A Helical Minibinder for a Pseudomonas Transmembrane Protein

The starting design is a 69-residue minibinder whose two helices lie along the helices of its target, a Pseudomonas transmembrane protein (possibly one domain of it). It meets a charged stretch around target Arg7, Arg14 and Glu18, then a largely hydrophobic face that includes target Phe25, Ile33 and Leu124. All structures and binding effects here are computed, not measured in a laboratory.

Target: MAEEQHRIDQLIYRSHDEDTKLDYFILGATLAICAYLAQTNPYGELGINKETFLLGSLLVFASSAIYGFKRLEAKLILMYDNAKALQIRDPDTRRRKLNELNGRSIERITRLYRIRNRLLFAGLACYLATKVWAAYQNNGWIPVH

Starting design: LLEEYEALEEEMKKLEEEYEKYYDKFMNDPDYAEYYFFAIVHLAIAMEKLREKMNKVLMKLMIEAAQSQ

In silico complex, binder last:
């Protein structure tokens, strides 16, 4: 009983560390991809061409990184606000403030998570489309398939 | 449930090790950078999906612990 509860408590703390570590991994991957795209982008004339869509893919990945950073920021602000709210001496006011903070922050953190992931998938799809487009454009025609 | 979460956690550690390997190769091997780019994105997506599954198992574990009290 006490050993099982202790394992569960340790697992909960470890899970928070693992979730934050994953957030940093995703941000690091997205930033590395942004650096690669910025380095290899031909930066041709803007228009209806693969160079414009490749730049668009870079901007989509950059947007994903921004929302990933905002999620990490929101988690840090929540920790700070909870620590500040715990210093409130009135127990009723303290409880009310903590409930308010956790409700709003959890919704924001979840929304930022979904937006980041949607942008990441959109960026990947856009990049793949530009690679396929570039292959067919180099042949001087667009495949019918 | 606790054993299931720990098994998923081990699988996640394996994915994280592969991620770090391909991330290092992406940064240090420009000849195959595009291949490592796709590998990194694929691993990130797989890790996100595994994390969602782990969170569901964790939620069930916490609910069972609360009901035991």

Each round changes the parent, the best binder so far.

Q: Binder Met47 rests on target Leu22 and Phe25, while binder Leu61 grazes target Leu11. Could you tell me whether M47V with L61T weakens binding?

A: Yes, it is predicted to, and both changes are dropped. The variant has no reliable pose. Valine may be too short to replace methionine, but neither change is tested alone.

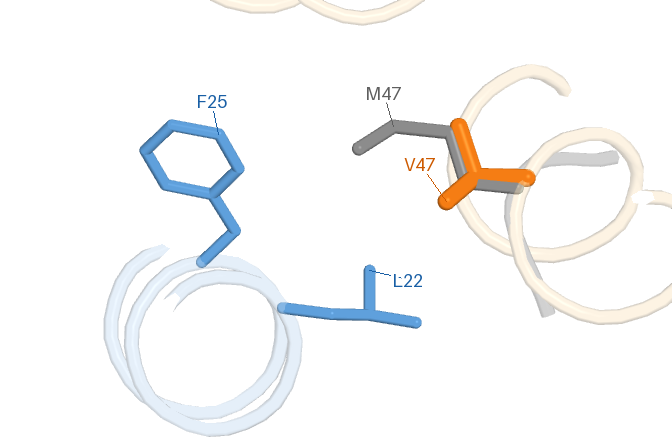
M47V near target Leu22 and Phe25, overlaid on the parent's pose, with the old side chain gray, the new one orange and target residues blue. Throughout, dashed lines are the polar contacts of just the one model drawn; the text goes by what most predictions agree on, which may be fewer bonds.

Q: Binder Phe26 lies against target Ala32 and Tyr36. Would F26L make the binder better?

A: Probably not; the prediction is worse, and the parent stays. Its placement on the target is uncertain. Leucine plausibly covers this patch less well than an aromatic ring.

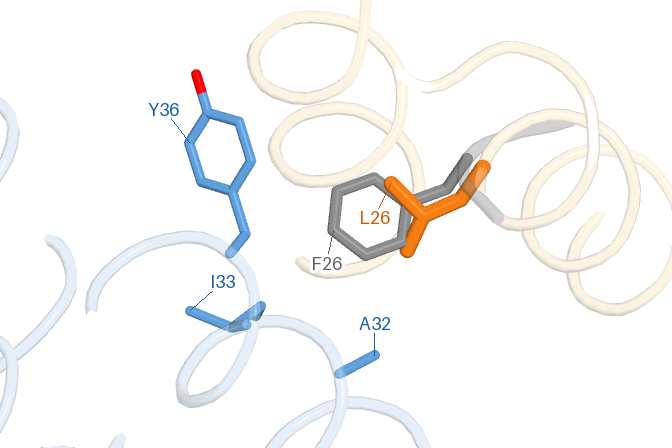
F26L near target Ala32, Ile33 and Tyr36, overlaid on the parent's pose.

Q: Binder Glu48 touches target Ile26, hydrogen-bonds to Tyr113 and forms a salt bridge with Arg116. Is binding preserved with E48I?

A: Preserved and improved, by prediction, so this becomes the parent. Ile48 keeps only the contact with target Ile26. Removing a charge from greasy surroundings may be worth more than the lost polar bonds.

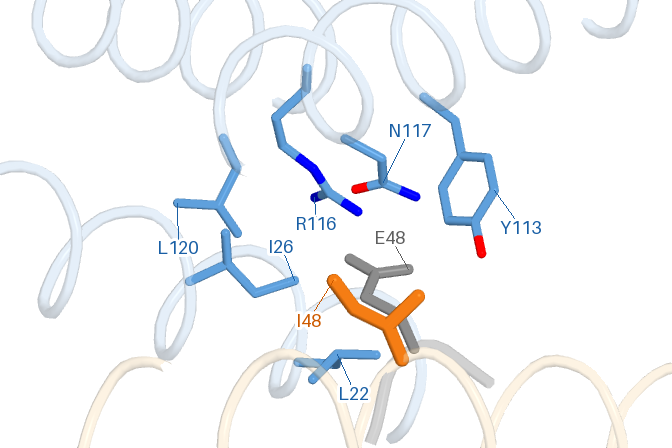
E48I beside target Ile26, Tyr113 and Arg116.

Q: Binder Glu9 forms a salt bridge with target Arg14 and lies against the like-charged Glu18. Does E9I make a weaker binder?

A: Yes, weaker in the model, and it is discarded. Ile9 makes no lasting target contact, suggesting that a short, branched hydrocarbon serves this charged patch poorly.

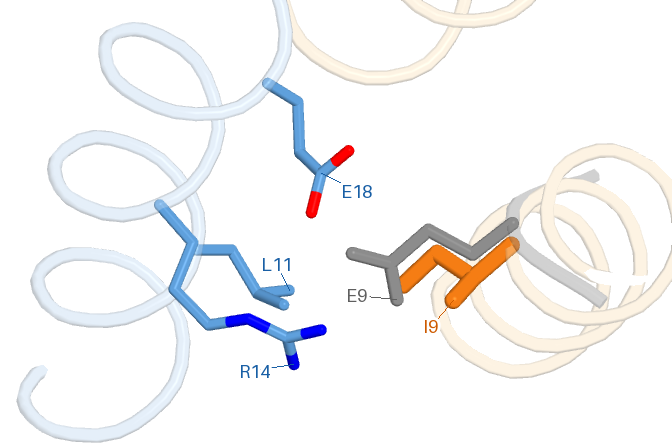
E9I near target Leu11, Arg14 and Glu18.

Q: Binder Glu9 still meets target Arg14 and Glu18, and binder Glu20 touches target Phe25. Would E9Y with E20Y help?

A: Probably not; predicted binding looks unchanged, and the parent stands. Both tyrosines keep those neighbors, and binder Glu6 now pairs with target Arg14. Maintaining contact at position 9 may matter more than its charge, though the second change clouds this.

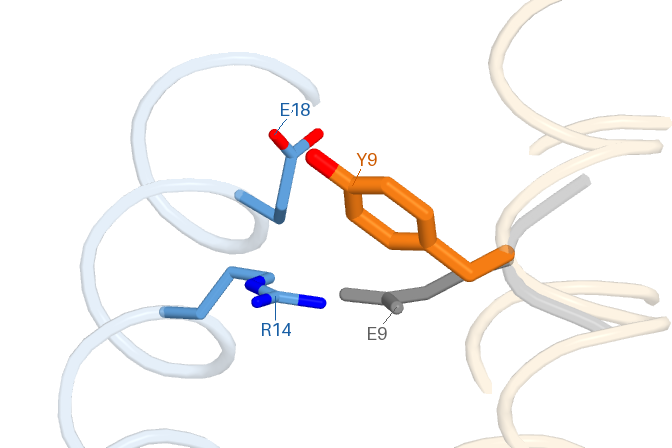
E9Y beside target Arg14 and Glu18.

Q: Binder Leu1 has no stable target contact, while binder Leu2 touches target Arg7 and Leu11. Does binding survive L1M with L2E?

A: It survives and is predicted to improve, so both are kept. Met1 stays free, while Glu2 forms a salt bridge with target Arg7. That pairing may help, but the changes cannot be credited separately.

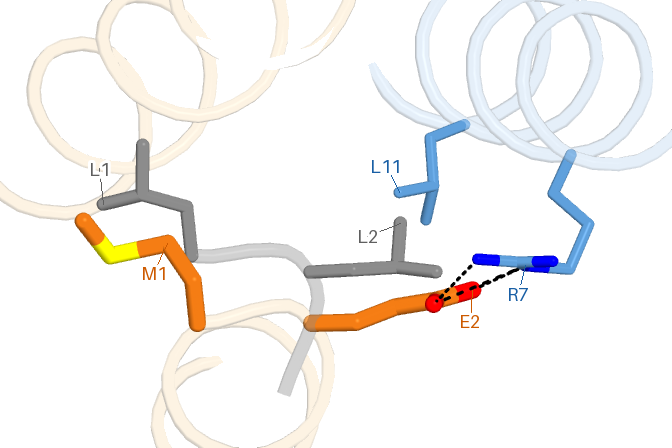
L1M and L2E near target Arg7 and Leu11.

Q: Binder Glu2 pairs with target Arg7, and binder Ala65 just brushes target Ile8. I wonder, do E2G and A65H together weaken the binder?

A: Not weaker; stronger, in fact, as modelled, and both carry forward. Gly2 gives up the salt bridge, while His65 reaches target Glu4, Gln5 and Ile8, hydrogen-bonding to Gln5. This extension is a plausible, though not isolated, source of the gain.

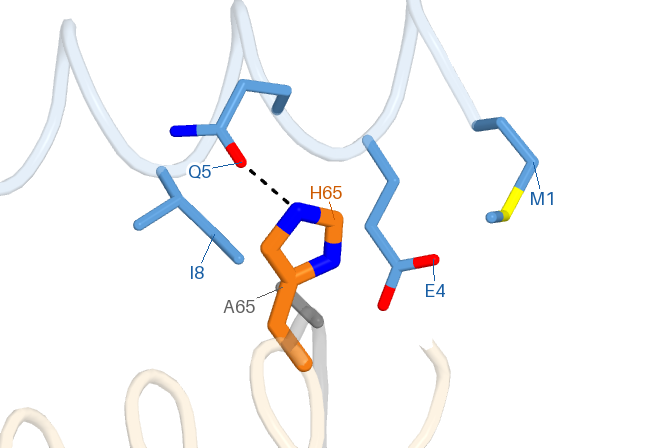
A65H beside target Glu4, Gln5 and Ile8.

Q: Binder Glu16 forms a salt bridge with target Lys21 and touches Phe25; binder Ile48 meets target Ile26 and Asn117. Would E16W with I48L be an improvement?

A: Probably not; the prediction is far worse, and the pair is rejected. Both residues touch more of the target, but the salt bridge goes, as do binder Tyr19's hydrogen bonds to the target backbone. The added bulk may shift the fit, and either change could be responsible.

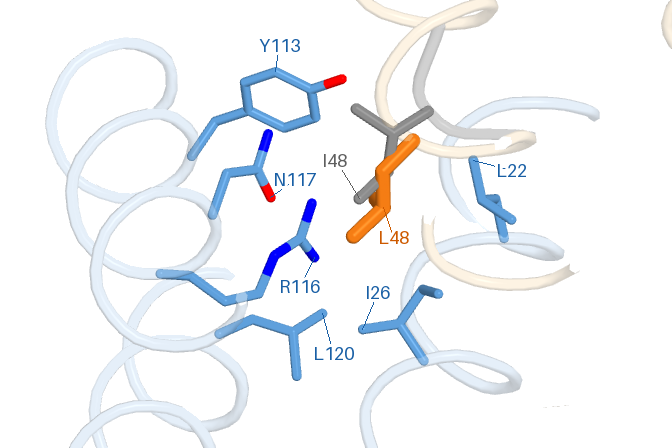
I48L among target Leu22, Ile26, Tyr113 and Asn117.

Q: Binder Leu61 makes only glancing contact with target Ile8 and Leu11. Is binding preserved with L61K?

A: Yes, essentially preserved in the prediction, and the parent stays. Lys61 leans on target Leu11 but approaches the positive Arg7, effects that may cancel.

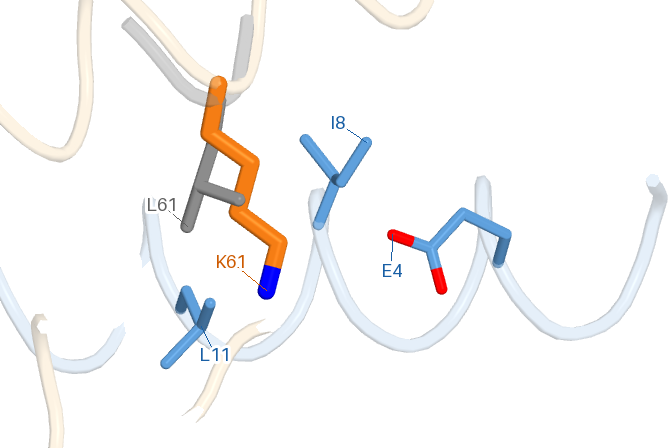
L61K near target Glu4, Ile8 and Leu11.

Q: Binder Ala44 has no consistent contact with the target. Might you tell me whether A44L weakens binding?

A: It is computed to strengthen it, giving a new parent. Leu44 reaches target Ile26 and Ala29, probably filling hydrophobic space that alanine leaves empty. Binder Tyr23 loses its hydrogen bond to the backbone of target Gly28, apparently an affordable cost.

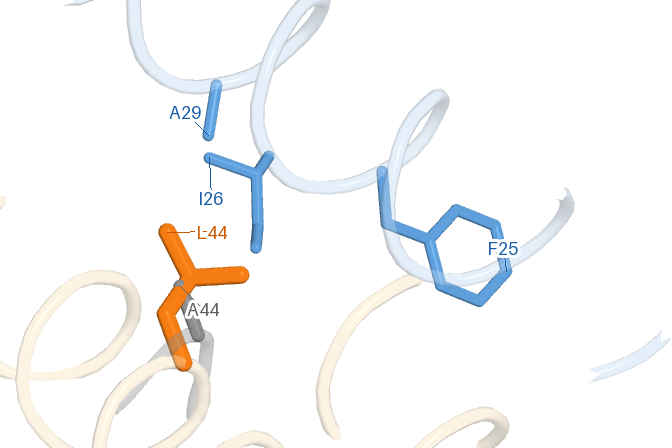
A44L beside target Phe25, Ile26 and Ala29.

Q: Binder Arg51 hydrogen-bonds to target Ser15, forms salt bridges with Glu18 and Asp19, and touches Leu22. Would R51Q make the binder better?

A: Probably not; it looks unchanged in the model and is not adopted. Gln51 bonds to the backbone of target Glu18 and touches Asp19 and Leu22, so the positive charge seems dispensable.

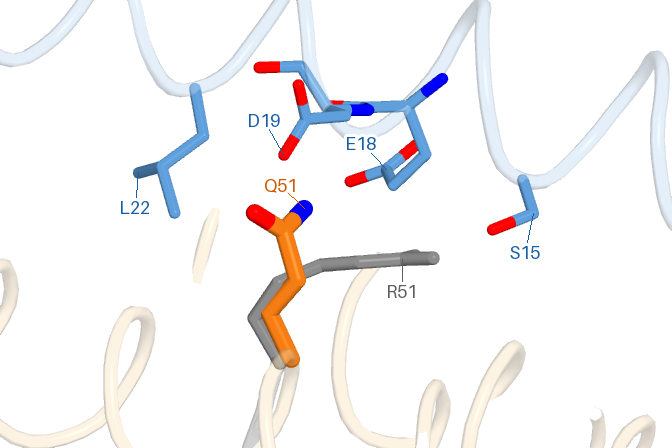
R51Q beside target Ser15, Glu18, Asp19 and Leu22.

Q: Binder Val41 sits against target Leu124. Does binding hold up with V41I?

A: Yes, at about the same predicted level, so valine remains. Ile41 adds target Ile33 and Phe61, while binder Phe37 loses target Tyr36, perhaps an even trade.

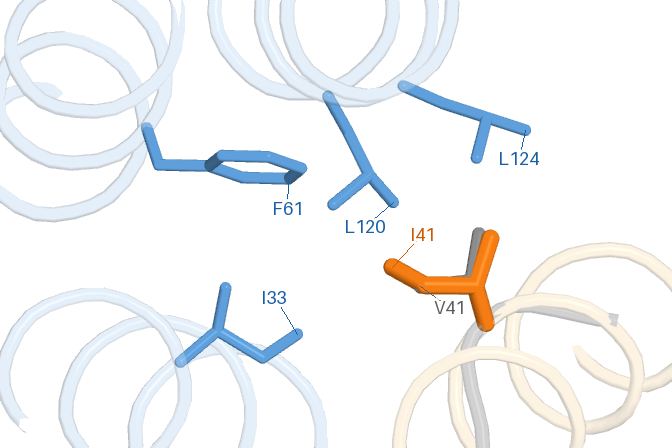
V41I among target Ile33, Phe61 and Leu124.

Q: Binder Ile45 rests on target Phe121. I was wondering whether I45R makes a weaker binder.

A: Stronger, in fact, by prediction, and it becomes the parent. Arg45 stays on target Phe121, which binder Val41 and Ile48 now touch too. Arginine can lie favorably against an aromatic ring, though closer packing by its neighbors could also explain the gain.

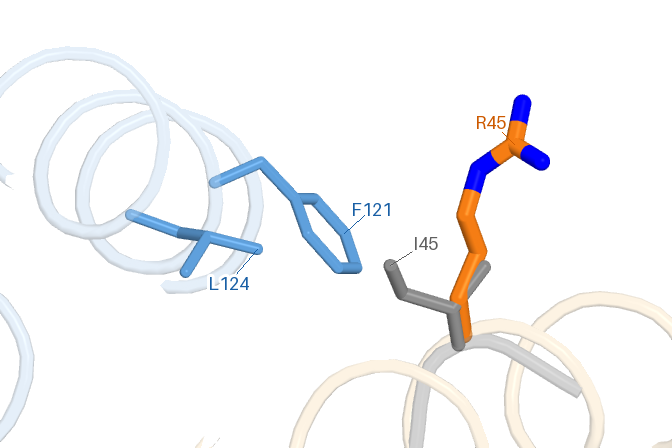
I45R near target Phe121 and Leu124.

Q: Binder Phe37 nestles among target Ile33, Tyr36, Phe61, Leu124 and Tyr127; binder Arg51 meets target Ser15, Glu18 and Leu22. Would F37M with R51Q improve matters?

A: Probably not; computed binding is about the same, and neither is kept. Met37 retains only target Ile33 and Tyr127, and Gln51 touches target Glu18 and Leu22. The contacts do not explain why losing the ring costs so little.

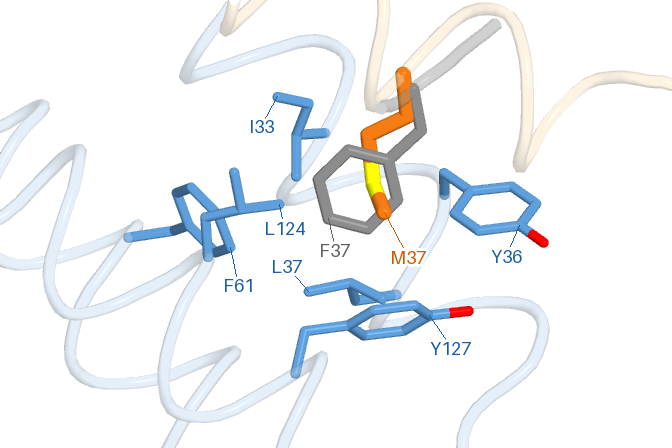
F37M near target Ile33, Tyr36, Phe61 and Tyr127.

Q: Binder Arg51 has polar bonds to target Ser15 and Glu18 and contacts Leu22. Is binding preserved with R51I?

A: Yes, essentially, according to the model; the parent is retained. Ile51 lies against target Glu18, Asp19 and Leu22, suggesting that simple packing can replace the polar bonds.

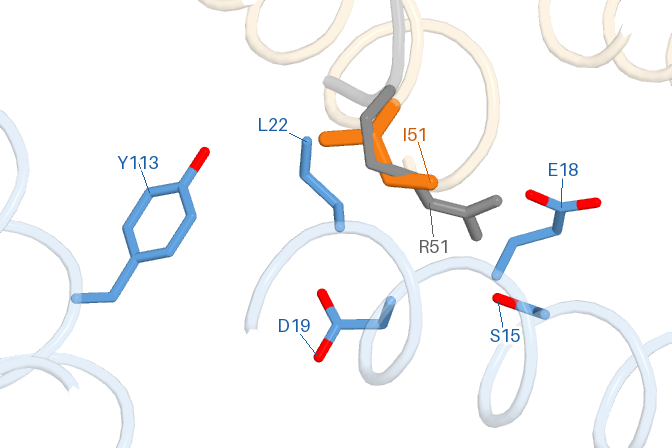
R51I beside target Glu18, Asp19 and Leu22.

Q: Binder Tyr19 lies on target Phe25 and Ala29 and hydrogen-bonds to their backbone; binder Leu58 touches target Ile12. Do Y19R and L58I together weaken binding?

A: Yes, the prediction is weaker, and both are dropped. Arg19 keeps only target Phe25, Ile58 moves to target Leu11 and Ser15, and binder Glu16 loses target Lys21 and Phe25. Losing the tyrosine's bonds may hurt, but that change is not isolated.

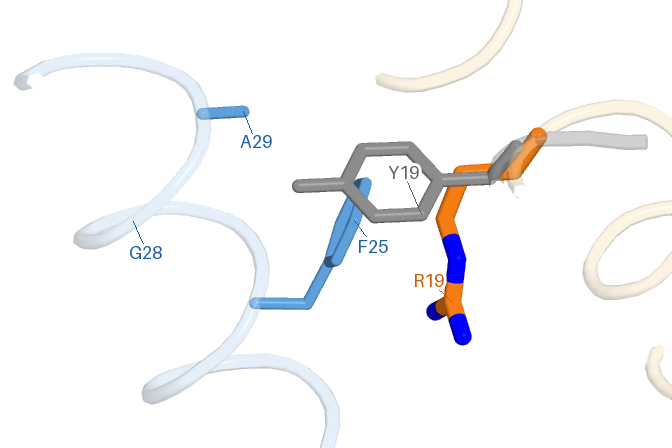
Y19R near target Phe25, Gly28 and Ala29.

Q: Binder Arg51 still engages target Ser15, Glu18 and Leu22. Would R51Q alone improve this parent, which now carries Arg45?

A: Probably not; predicted binding looks unchanged, so arginine stays. Gln51 again bonds to the backbone of target Glu18 and touches Asp19 and Leu22, consistent with a tolerant position.

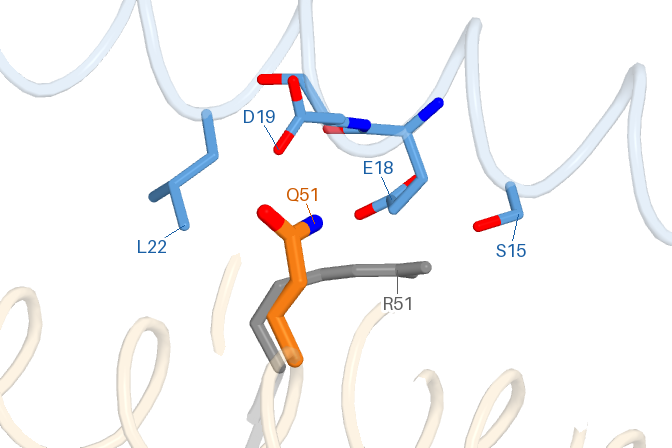
R51Q with target Ser15, Glu18, Asp19 and Leu22.

The best design overall carries L1M, L2G, A44L, I45R, E48I and A65H. It is predicted to bind far better than the start, with a confidently modelled interface.

Final design: MGEEYEALEEEMKKLEEEYEKYYDKFMNDPDYAEYYFFAIVHLLRAMIKLREKMNKVLMKLMIEHAQSQ

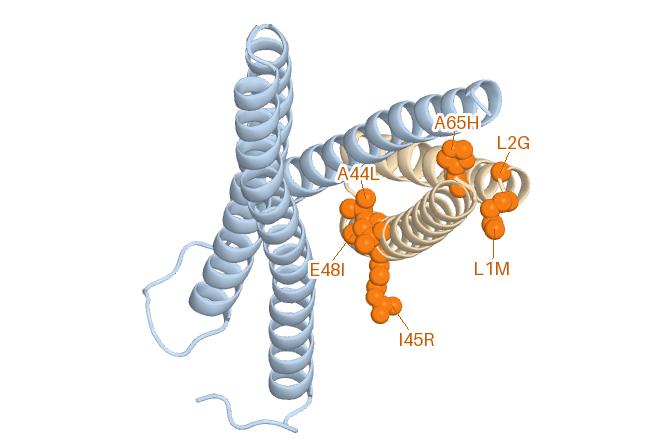
The final complex, with the target pale blue, the binder pale orange and side chains that differ from the start as orange spheres.

For this target, the predictions favor hydrophobic binder residues facing target Ile26, namely Leu44 and Ile48, with Arg45 against target Phe121. They favor keeping binder Phe26 on target Ala32 and Tyr36, and Glu9 beside target Arg14. On evidence from paired changes, they also favor binder His65 near target Gln5, Met47 on target Leu22 and Phe25, Tyr19 bonded to the target backbone, and Glu16 paired with target Lys21.

Binder positions 37, 41 and 38 cover the patch around target Leu124 and Tyr127 with hydrophobic side chains; the first two accept similar substitutes, and the last is untested. Positions 51 and 61 tolerate charged or uncharged residues. The predictions argue against leucine at 26, isoleucine at 9 and glutamate at 48, and against the pairs M47V with L61T, Y19R with L58I, and especially E16W with I48L.